# Mutating a minibinder against a MarR family regulator

The starting design was a 64-residue helical minibinder, sitting with its first helix against a MarR family transcriptional regulator from Pseudomonadota. All structures and binding outcomes here came from prediction, not measurement.

Target sequence: MNDKISDPLSVGELPTPAQEGYLVAEQVGHLIRKAHQRHTAIFQQLSCDKQLTPIQFATLCTVIDRGPSSLTDIVKATAIDQATIRGVVNRLKARHLIELVSDKDDQRKVIVCLTAEGREVVANMIPCAKDITEQTLKNLNPTERVALQFLLHKLNE

Starting binder: QEDEEERRAELEMRFDMAFEEFMQEYGGNGNFDEEDLYDYFADRFDFDDPEVREMFEEMMAELQ

A model of the two together, with the target as the first chain:
Amino acid sequence: MNDKISDPLSVGELPTPAQEGYLVAEQVGHLIRKAHQRHTAIFQQLSCDKQLTPIQFATLCTVIDRGPSSLTDIVKATAIDQATIRGVVNRLKARHLIELVSDKDDQRKVIVCLTAEGREVVANMIPCAKDITEQTLKNLNPTERVALQFLLHKLNE
Amino acid sequence: QEDEEERRAELEMRFDMAFEEFMQEYGGNGNFDEEDLYDYFADRFDFDDPEVREMFEEMMAELQ
């Protein structure tokens, strides 16, 4: 009771964030960072493809779902910045999981297409991706899982 | 051998992850220099390992 209301610091000294009611452990940005790190660690542990990053996998999935896509299309669909996506695409091309085709109307514009090997990698990853999701969410009951997805979508509106 | 190939694959994945994280947190409008990247990677990888140095040099060449 009385411990939360200690004497203020002297003039010229500032109170701590906790004394001002700012608790880092309770901040949404801190909690999101911890959840992201947890998911990334689980992905690394359970991934079927030990070379594939989560962003690389998401990019492959995006292109297979949308069909042939420009870099701009991928940036919009993934919400990942263009510099990161360019690096990702270069790494996927180096693994022969995608190919780049020049756009017939603008030869400077490249279109990303999955190779047959890229499609097989995605198909093989799906069971592991489901296990990654289950492990990431294991502490949540079905109602909490639905609520989490709803709130995350709402947060990003 | 198989153990060497698996070790290299995991190292490459960790390298790609570090680059992606750097770009998302610090890359912004691309306002970073080689020292910024070197410091970030040296904090996470052993640059006494010649494979690490080679991969870093290849990454730097690709950014040009």

At one end of the interface, binder Ala9 and Glu10 touched the target's loop at Gln51 and Lys50, and binder Glu12 hydrogen-bonded to Gln51. Binder Met13 lay across target Gln44 and Lys50 through Thr53, with binder Met17 against target Thr53 and Pro54.

Further along, binder Asp16 formed a hydrogen bond with target Gln56 and a salt bridge with Arg91. Binder Glu20 hydrogen-bonded to target Thr53 while resting against Ile55, Thr84 and Val88.

## 1. Ala9Tyr/Glu10Gln

Within the binder, Ala9Tyr/Glu10Gln decreased predicted affinity for the target. The original residues had touched target Gln51 and Lys50, but the mutant could not be placed reliably. A bulky tyrosine may have crowded the loop, or losing a negative charge near the lysine may have hurt. The starting design remained the current lead.

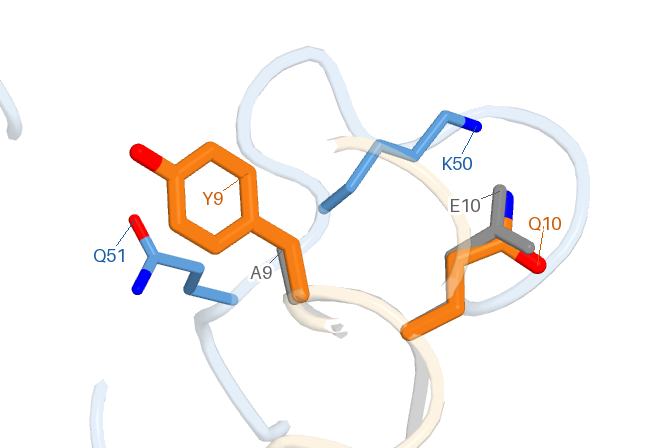
Ala9Tyr/Glu10Gln beside target Lys50 and Gln51, with old side chains in gray, new ones in orange and target residues in blue. In every panel, a dashed line is a polar contact in that particular model; the text follows the consensus of the predictions, so the two can differ.

## 2. Ala9Val/Glu20Lys

Carrying Ala9Val/Glu20Lys, the binder was severely impaired in predicted binding relative to the current lead. No trustworthy complex emerged. Valine added branching beside target Gln51, while lysine reversed the charge at binder position 20 and could not accept a hydrogen bond from target Thr53. Either could have contributed, and both were dropped.

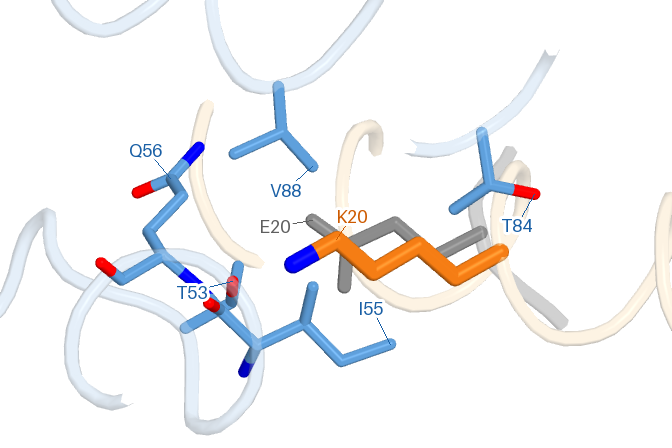
Glu20Lys, overlaid on the earlier design's pose, with target Thr53, Ile55, Gln56, Thr84 and Val88.

## 3. Gly27Ala

With Gly27Ala, modelled binding moved in no clear direction. This binder loop position made no consistent target contact as either glycine or alanine, so the added methyl group apparently had little to act on. The current lead stayed.

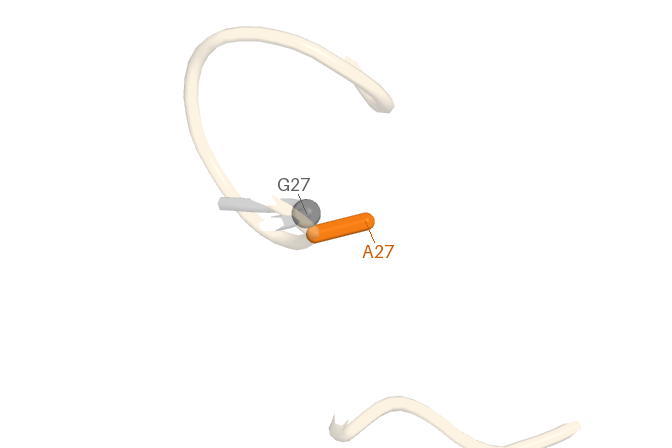
Gly27Ala, with no target residue close enough to be drawn.

## 4. Glu12Tyr/Glu20His

Glu12Tyr/Glu20His against the current lead gave a large predicted advantage to the lead. The two glutamates had hydrogen-bonded to target Gln51 and Thr53, respectively, and the mutant had no dependable docked position. Rigid rings may have been unable to reproduce those interactions. Neither was kept.

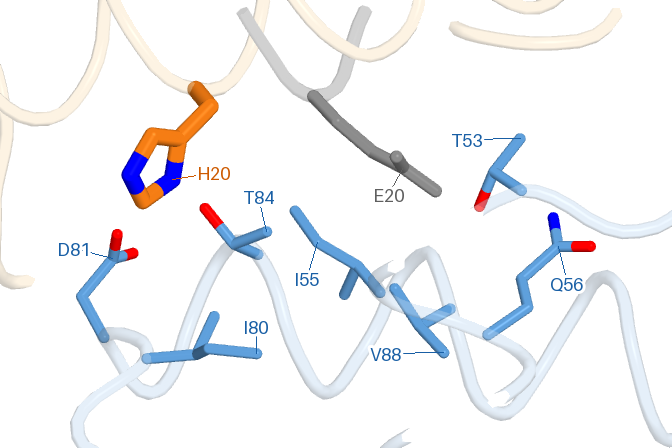
Glu20His among target Thr53, Ile55, Gln56, Asp81, Thr84 and Val88.

## 5. Met13Phe/Gly27Ala

The Met13Phe/Gly27Ala pair increased the binder's predicted affinity. Phenylalanine kept methionine's contacts with target Gln44, Gln51, Leu52 and Thr53, gave up Lys50, and reached Phe43 and Pro54. Binder Met17 lost its own contact with that proline.

Binder Ala27 still did not engage the target and had been neutral alone, so Phe13 probably supplied the gain, its broad ring covering this partly hydrophobic patch better. This mutant became the current lead.

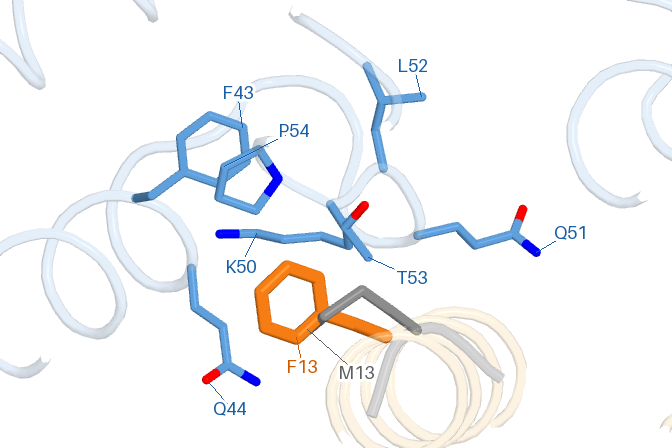
Met13Phe against target Phe43, Gln44 and the stretch from Lys50 to Pro54.

## 6. Glu12Asp/Phe13Met/Arg14His/Glu62Asp

With Glu12Asp/Phe13Met/Arg14His/Glu62Asp, predicted binding was impaired relative to the current lead. Binder Asp12 retained the hydrogen bond to target Gln51 and gained a salt bridge with Arg91, but binder Met13 no longer reached target Phe43, Leu52 or Pro54. Binder position 14 only grazed target Gln44, before and after.

In the binder's third helix, Glu62 had also been forming a salt bridge with target Arg91, whereas Asp62 merely brushed Asn90. The losses at 13 and 62 plausibly outweighed the new ion pair, and the set was discarded.

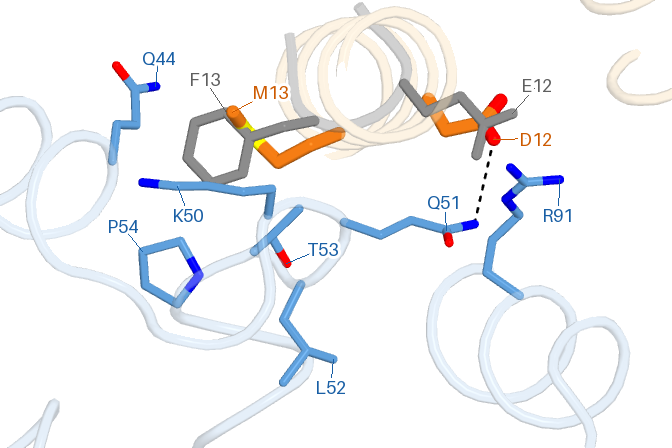
Phe13Met and Glu12Asp near target Gln44, Gln51, Leu52, Thr53, Pro54 and Arg91.

## 7. Glu62Asp

For Glu62Asp alone, the direction of modelled binding was sharply downward, and the complex became uncertain. Aspartate has the same charge but is one methylene shorter, suggesting that the bridge to target Arg91 depended on reach. The previous mutant had lost less despite including this mutation, perhaps because its Asp12 paired with the arginine instead. The current lead kept Glu62.

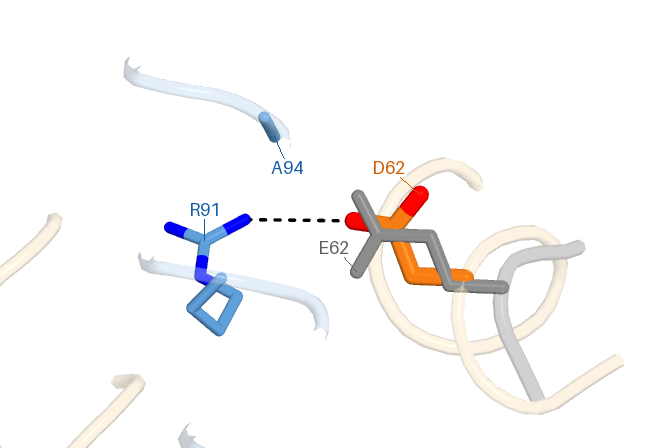
Glu62Asp next to target Arg91 and Ala94.

## 8. Glu12Asp

Between Glu12Asp and the current lead, the predicted advantage went to the mutant. Aspartate still touched target Gln51, but without glutamate's hydrogen bond, and the Arg91 salt bridge seen in mutant 6 did not appear. The contacts did not explain the gain, though that hydrogen bond was evidently dispensable. This became the current lead.

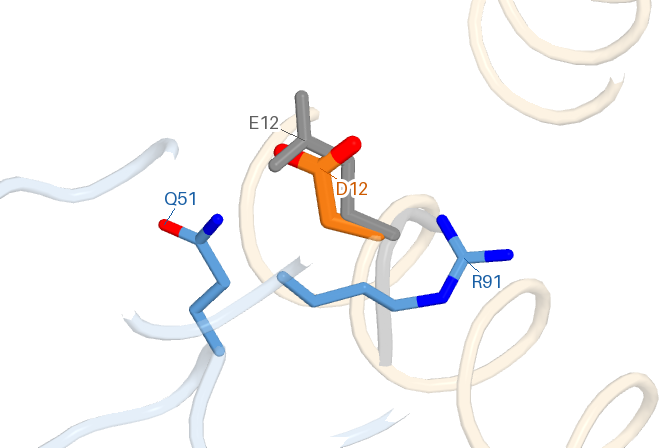
Glu12Asp with target Gln51 and Arg91.

## 9. Ala9Gln/Asp12Glu/Met17Asp/Gln24Trp

Introducing Ala9Gln/Asp12Glu/Met17Asp/Gln24Trp greatly decreased predicted affinity. Binder Gln9 kept target Gln51 but lost Lys50, which alanine had been touching in the current lead. Three other contacts became marginal: binder position 12 with target Gln51, position 17 with Thr40 and Thr53, and position 24 with Thr84.

A new hydrogen bond from binder Glu21 to target His36 did not compensate. The helix seemed to fit less snugly along its length, with no single mutation clearly responsible, and none was retained.

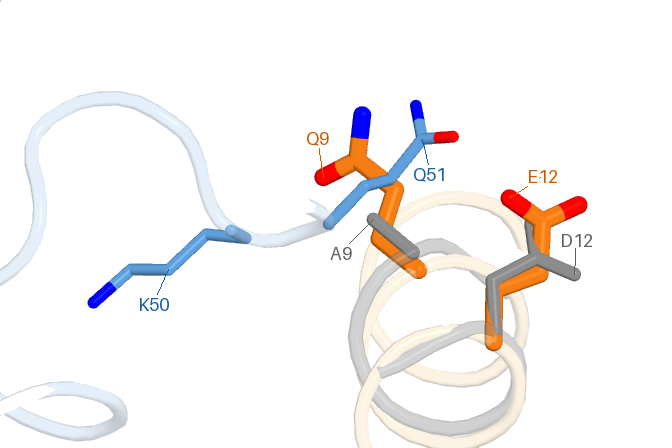
Ala9Gln and Asp12Glu beside target Lys50 and Gln51.

## 10. Asp16His/Phe19His/Glu20Asn/Met59Phe

Carrying Asp16His/Phe19His/Glu20Asn/Met59Phe, the binder fell far below the current lead in expected binding. Its placement was unreliable. The mutations removed both central carboxylates, which had engaged target Gln56, Arg91 and Thr53, along with the phenyl ring against target Gly87. Binder Met59 had made no regular target contact. Losing the polar anchors was a likely cause, though untested separately, and the current lead stood.

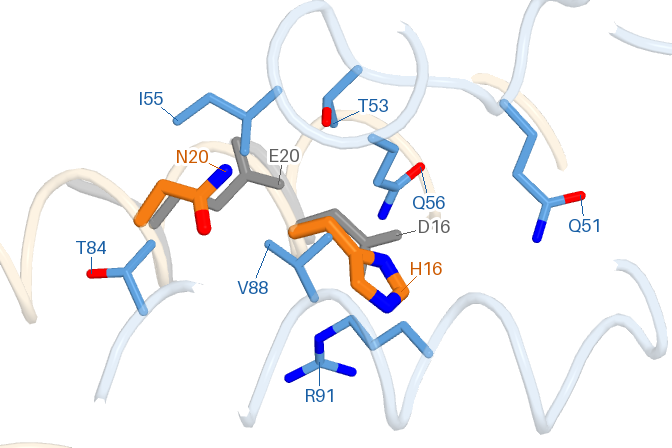
Glu20Asn and Asp16His, superimposed on the earlier design's pose, with target Thr53, Ile55, Gln56, Val88 and Arg91.

## 11. Gln1Asn/Asp12Leu/Met23Leu/Asp36Glu

For Gln1Asn/Asp12Leu/Met23Leu/Asp36Glu, predicted binding went upward. Binder positions 1 and 36 had no lasting target contact before or after. Binder Leu12 lay against target Gln51 as aspartate had, and binder Leu23 kept target Thr84 while releasing Ala83.

Elsewhere, binder Glu62 gained contact with target Ala94, and binder Asp16 lost close packing with target Arg91 but kept the salt bridge. Leucine favors helices and may have steadied this face, although no mutation could be credited individually. All four entered the current lead.

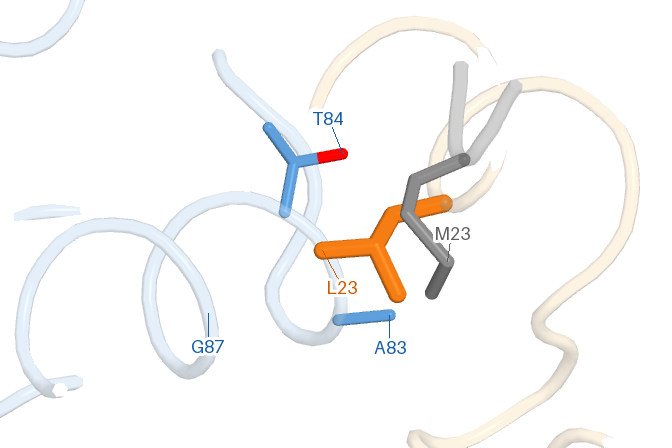
Met23Leu near target Ala83, Thr84 and Gly87.

## 12. Leu23Met/Glu62Ile

Comparing Leu23Met/Glu62Ile with the current lead, predicted binding strongly favored the lead. Binder Met23 regained target Ala83. Binder Ile62 touched target Asn90 and made a backbone hydrogen bond to it, but the Arg91 salt bridge and Ala94 contact disappeared. Binder Ala9 and Phe13 also lost target Gln51, and binder Phe19 lost target Arg91.

Since Met23 had been tolerated in earlier leads, removing the charge at 62 was the likelier problem. The pair was set aside.

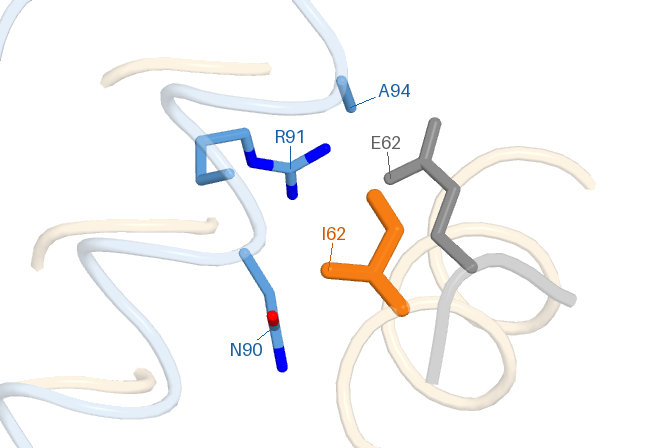
Glu62Ile with target Asn90, Arg91 and Ala94.

## 13. Glu20Leu/Ala27Pro

The Glu20Leu/Ala27Pro combination cut the binder's computed affinity substantially. Leucine touched target Ile55 and Thr84, but lost Val88 and could not hydrogen-bond to Thr53. Binder position 27 lost a faint contact with target Ala83, and binder Gln24 lost target Thr84.

Despite its hydrophobic neighbors, position 20 appeared to need glutamate's polar tip, although proline could also have distorted the binder's loop. The current lead was unchanged.

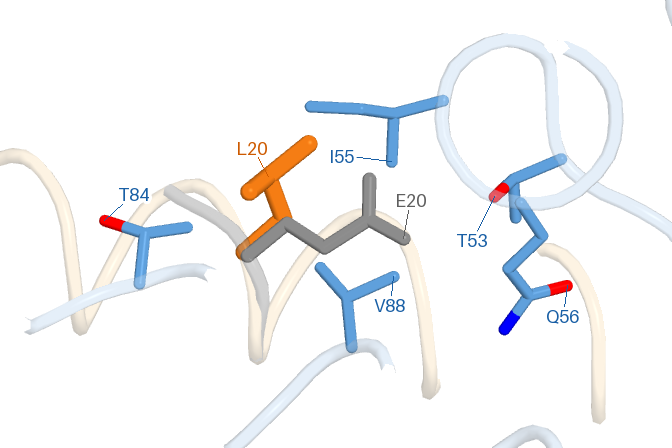
Glu20Leu among target Thr53, Ile55, Gln56, Thr84 and Val88.

## 14. Asp48Asn

Carrying Asp48Asn, the binder was essentially level with the current lead in predicted binding. Neither side chain at this binder loop position engaged the target consistently, which probably explains why removing the charge mattered little. The mutation was not carried forward.

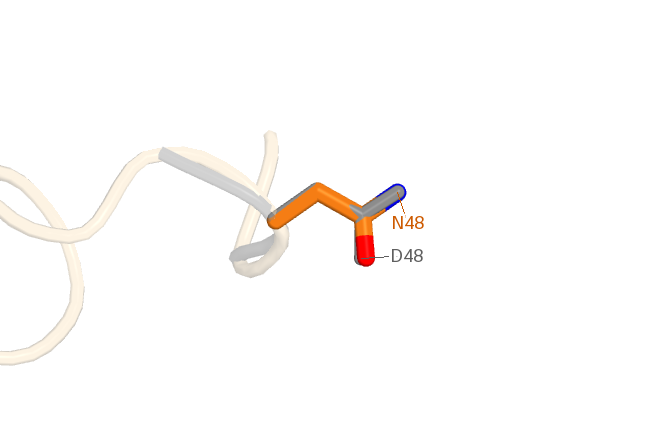
Asp48Asn, too far from the target for any of its residues to be drawn.

## 15. Glu6Asp/Leu12Ile/Phe13Trp/Leu23Lys

With Glu6Asp/Leu12Ile/Phe13Trp/Leu23Lys, modelled binding headed steeply downward. No credible binding arrangement was found. In the current lead, binder Glu6 touched target Lys50, while Leu12 and Leu23 met target Gln51 and Thr84. Binder Phe13 spread from target Thr40 and Phe43 across to Pro54. Tryptophan may have been too large there, but the shorter acid, branched isoleucine and charged lysine were suspects too. All were dropped.

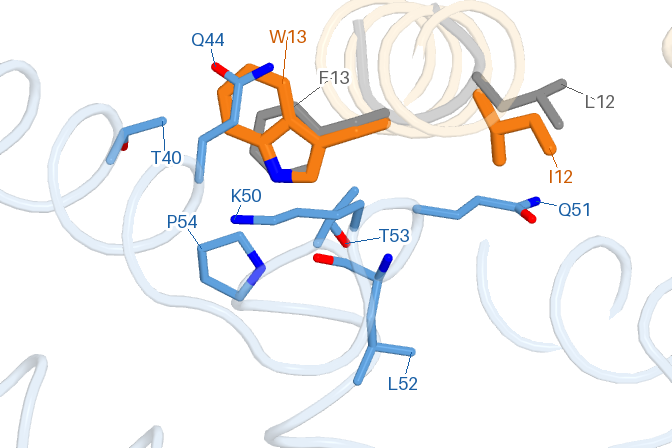
Phe13Trp and Leu12Ile, mapped onto the earlier design's pose, with target Thr40, Gln44 and Lys50 through Pro54.

## 16. Leu12Phe/Phe13Met/Leu23Phe/Leu63Met

Leu12Phe/Phe13Met/Leu23Phe/Leu63Met against the current lead left the lead far ahead in predicted binding. Binder Phe12 still met target Gln51, but binder Met13 lost target Thr40, Phe43, Leu52 and Pro54. Binder Phe23 only skimmed target Ala83 and Thr84, and position 63 lost its slight contact with target Asn90.

Binder Asp16 moved closer against target Arg91, while binder Phe19 and Met59 lost that arginine and binder Glu62 lost target Ala94. Rings at 12 and 23 apparently could not replace the one at 13, and the mutant was not adopted.

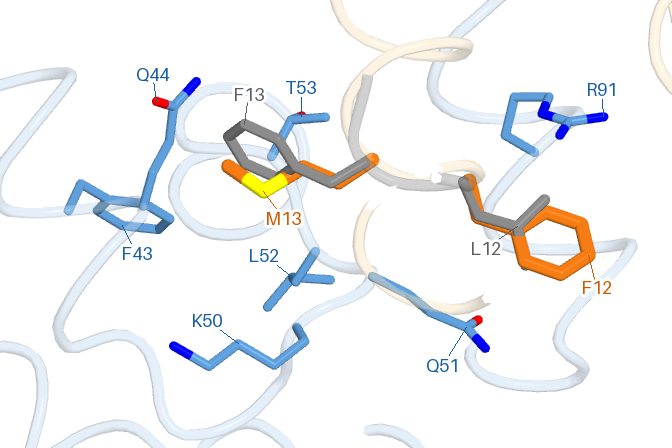
Phe13Met and Leu12Phe near target Phe43, Gln44, Gln51, Leu52, Thr53 and Arg91.

## The final design and what the target wants

Mutant 11 was the best overall, with a confidently modelled interface and far better predicted binding than the start. Its accumulated mutations were Gln1Asn/Glu12Leu/Met13Phe/Met23Leu/Gly27Ala/Asp36Glu.

Final binder: NEDEEERRAELLFRFDMAFEEFLQEYAGNGNFDEEELYDYFADRFDFDDPEVREMFEEMMAELQ

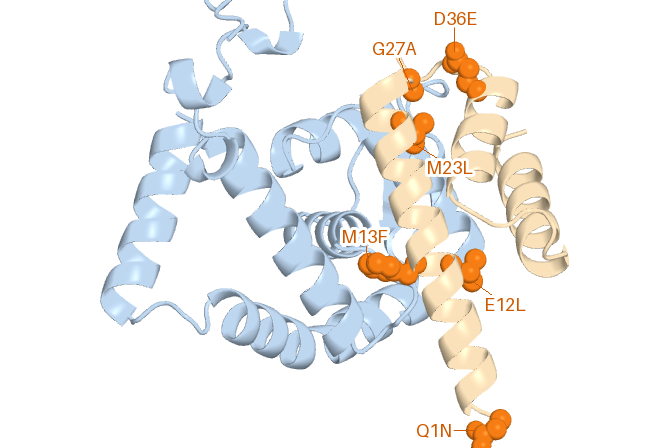
The whole final complex, with the target in pale blue, the binder in pale orange and side chains differing from the start as orange spheres.

The predictions favored phenylalanine at binder position 13, covering the target patch around Phe43, Leu52 and Pro54. They also favored three acidic binder residues: Asp16 for target Gln56 and Arg91, Glu20 for Thr53, and Glu62 for the same Arg91. The evidence was most direct at 62, where even shortening the side chain was costly. Every replacement of Glu20 fared much worse, though always alongside other mutations.

Around these anchors, the favored design had a small Ala9 and a Leu12 against the target's Lys50–Gln51 loop. Binder Met17 met target Thr53, binder Leu23 and Gln24 met target Thr84, and binder Phe19 and Met59 lay against target Arg91. The conservative loop mutations Gly27Ala and Asp48Asn made little difference alone.

The predictions argued against shortening or neutralizing the acidic anchors. More tentatively, since these came only in combinations, they disfavored methionine or tryptophan at binder position 13, larger residues at 9, and aromatic rings at 12, 23 or 24.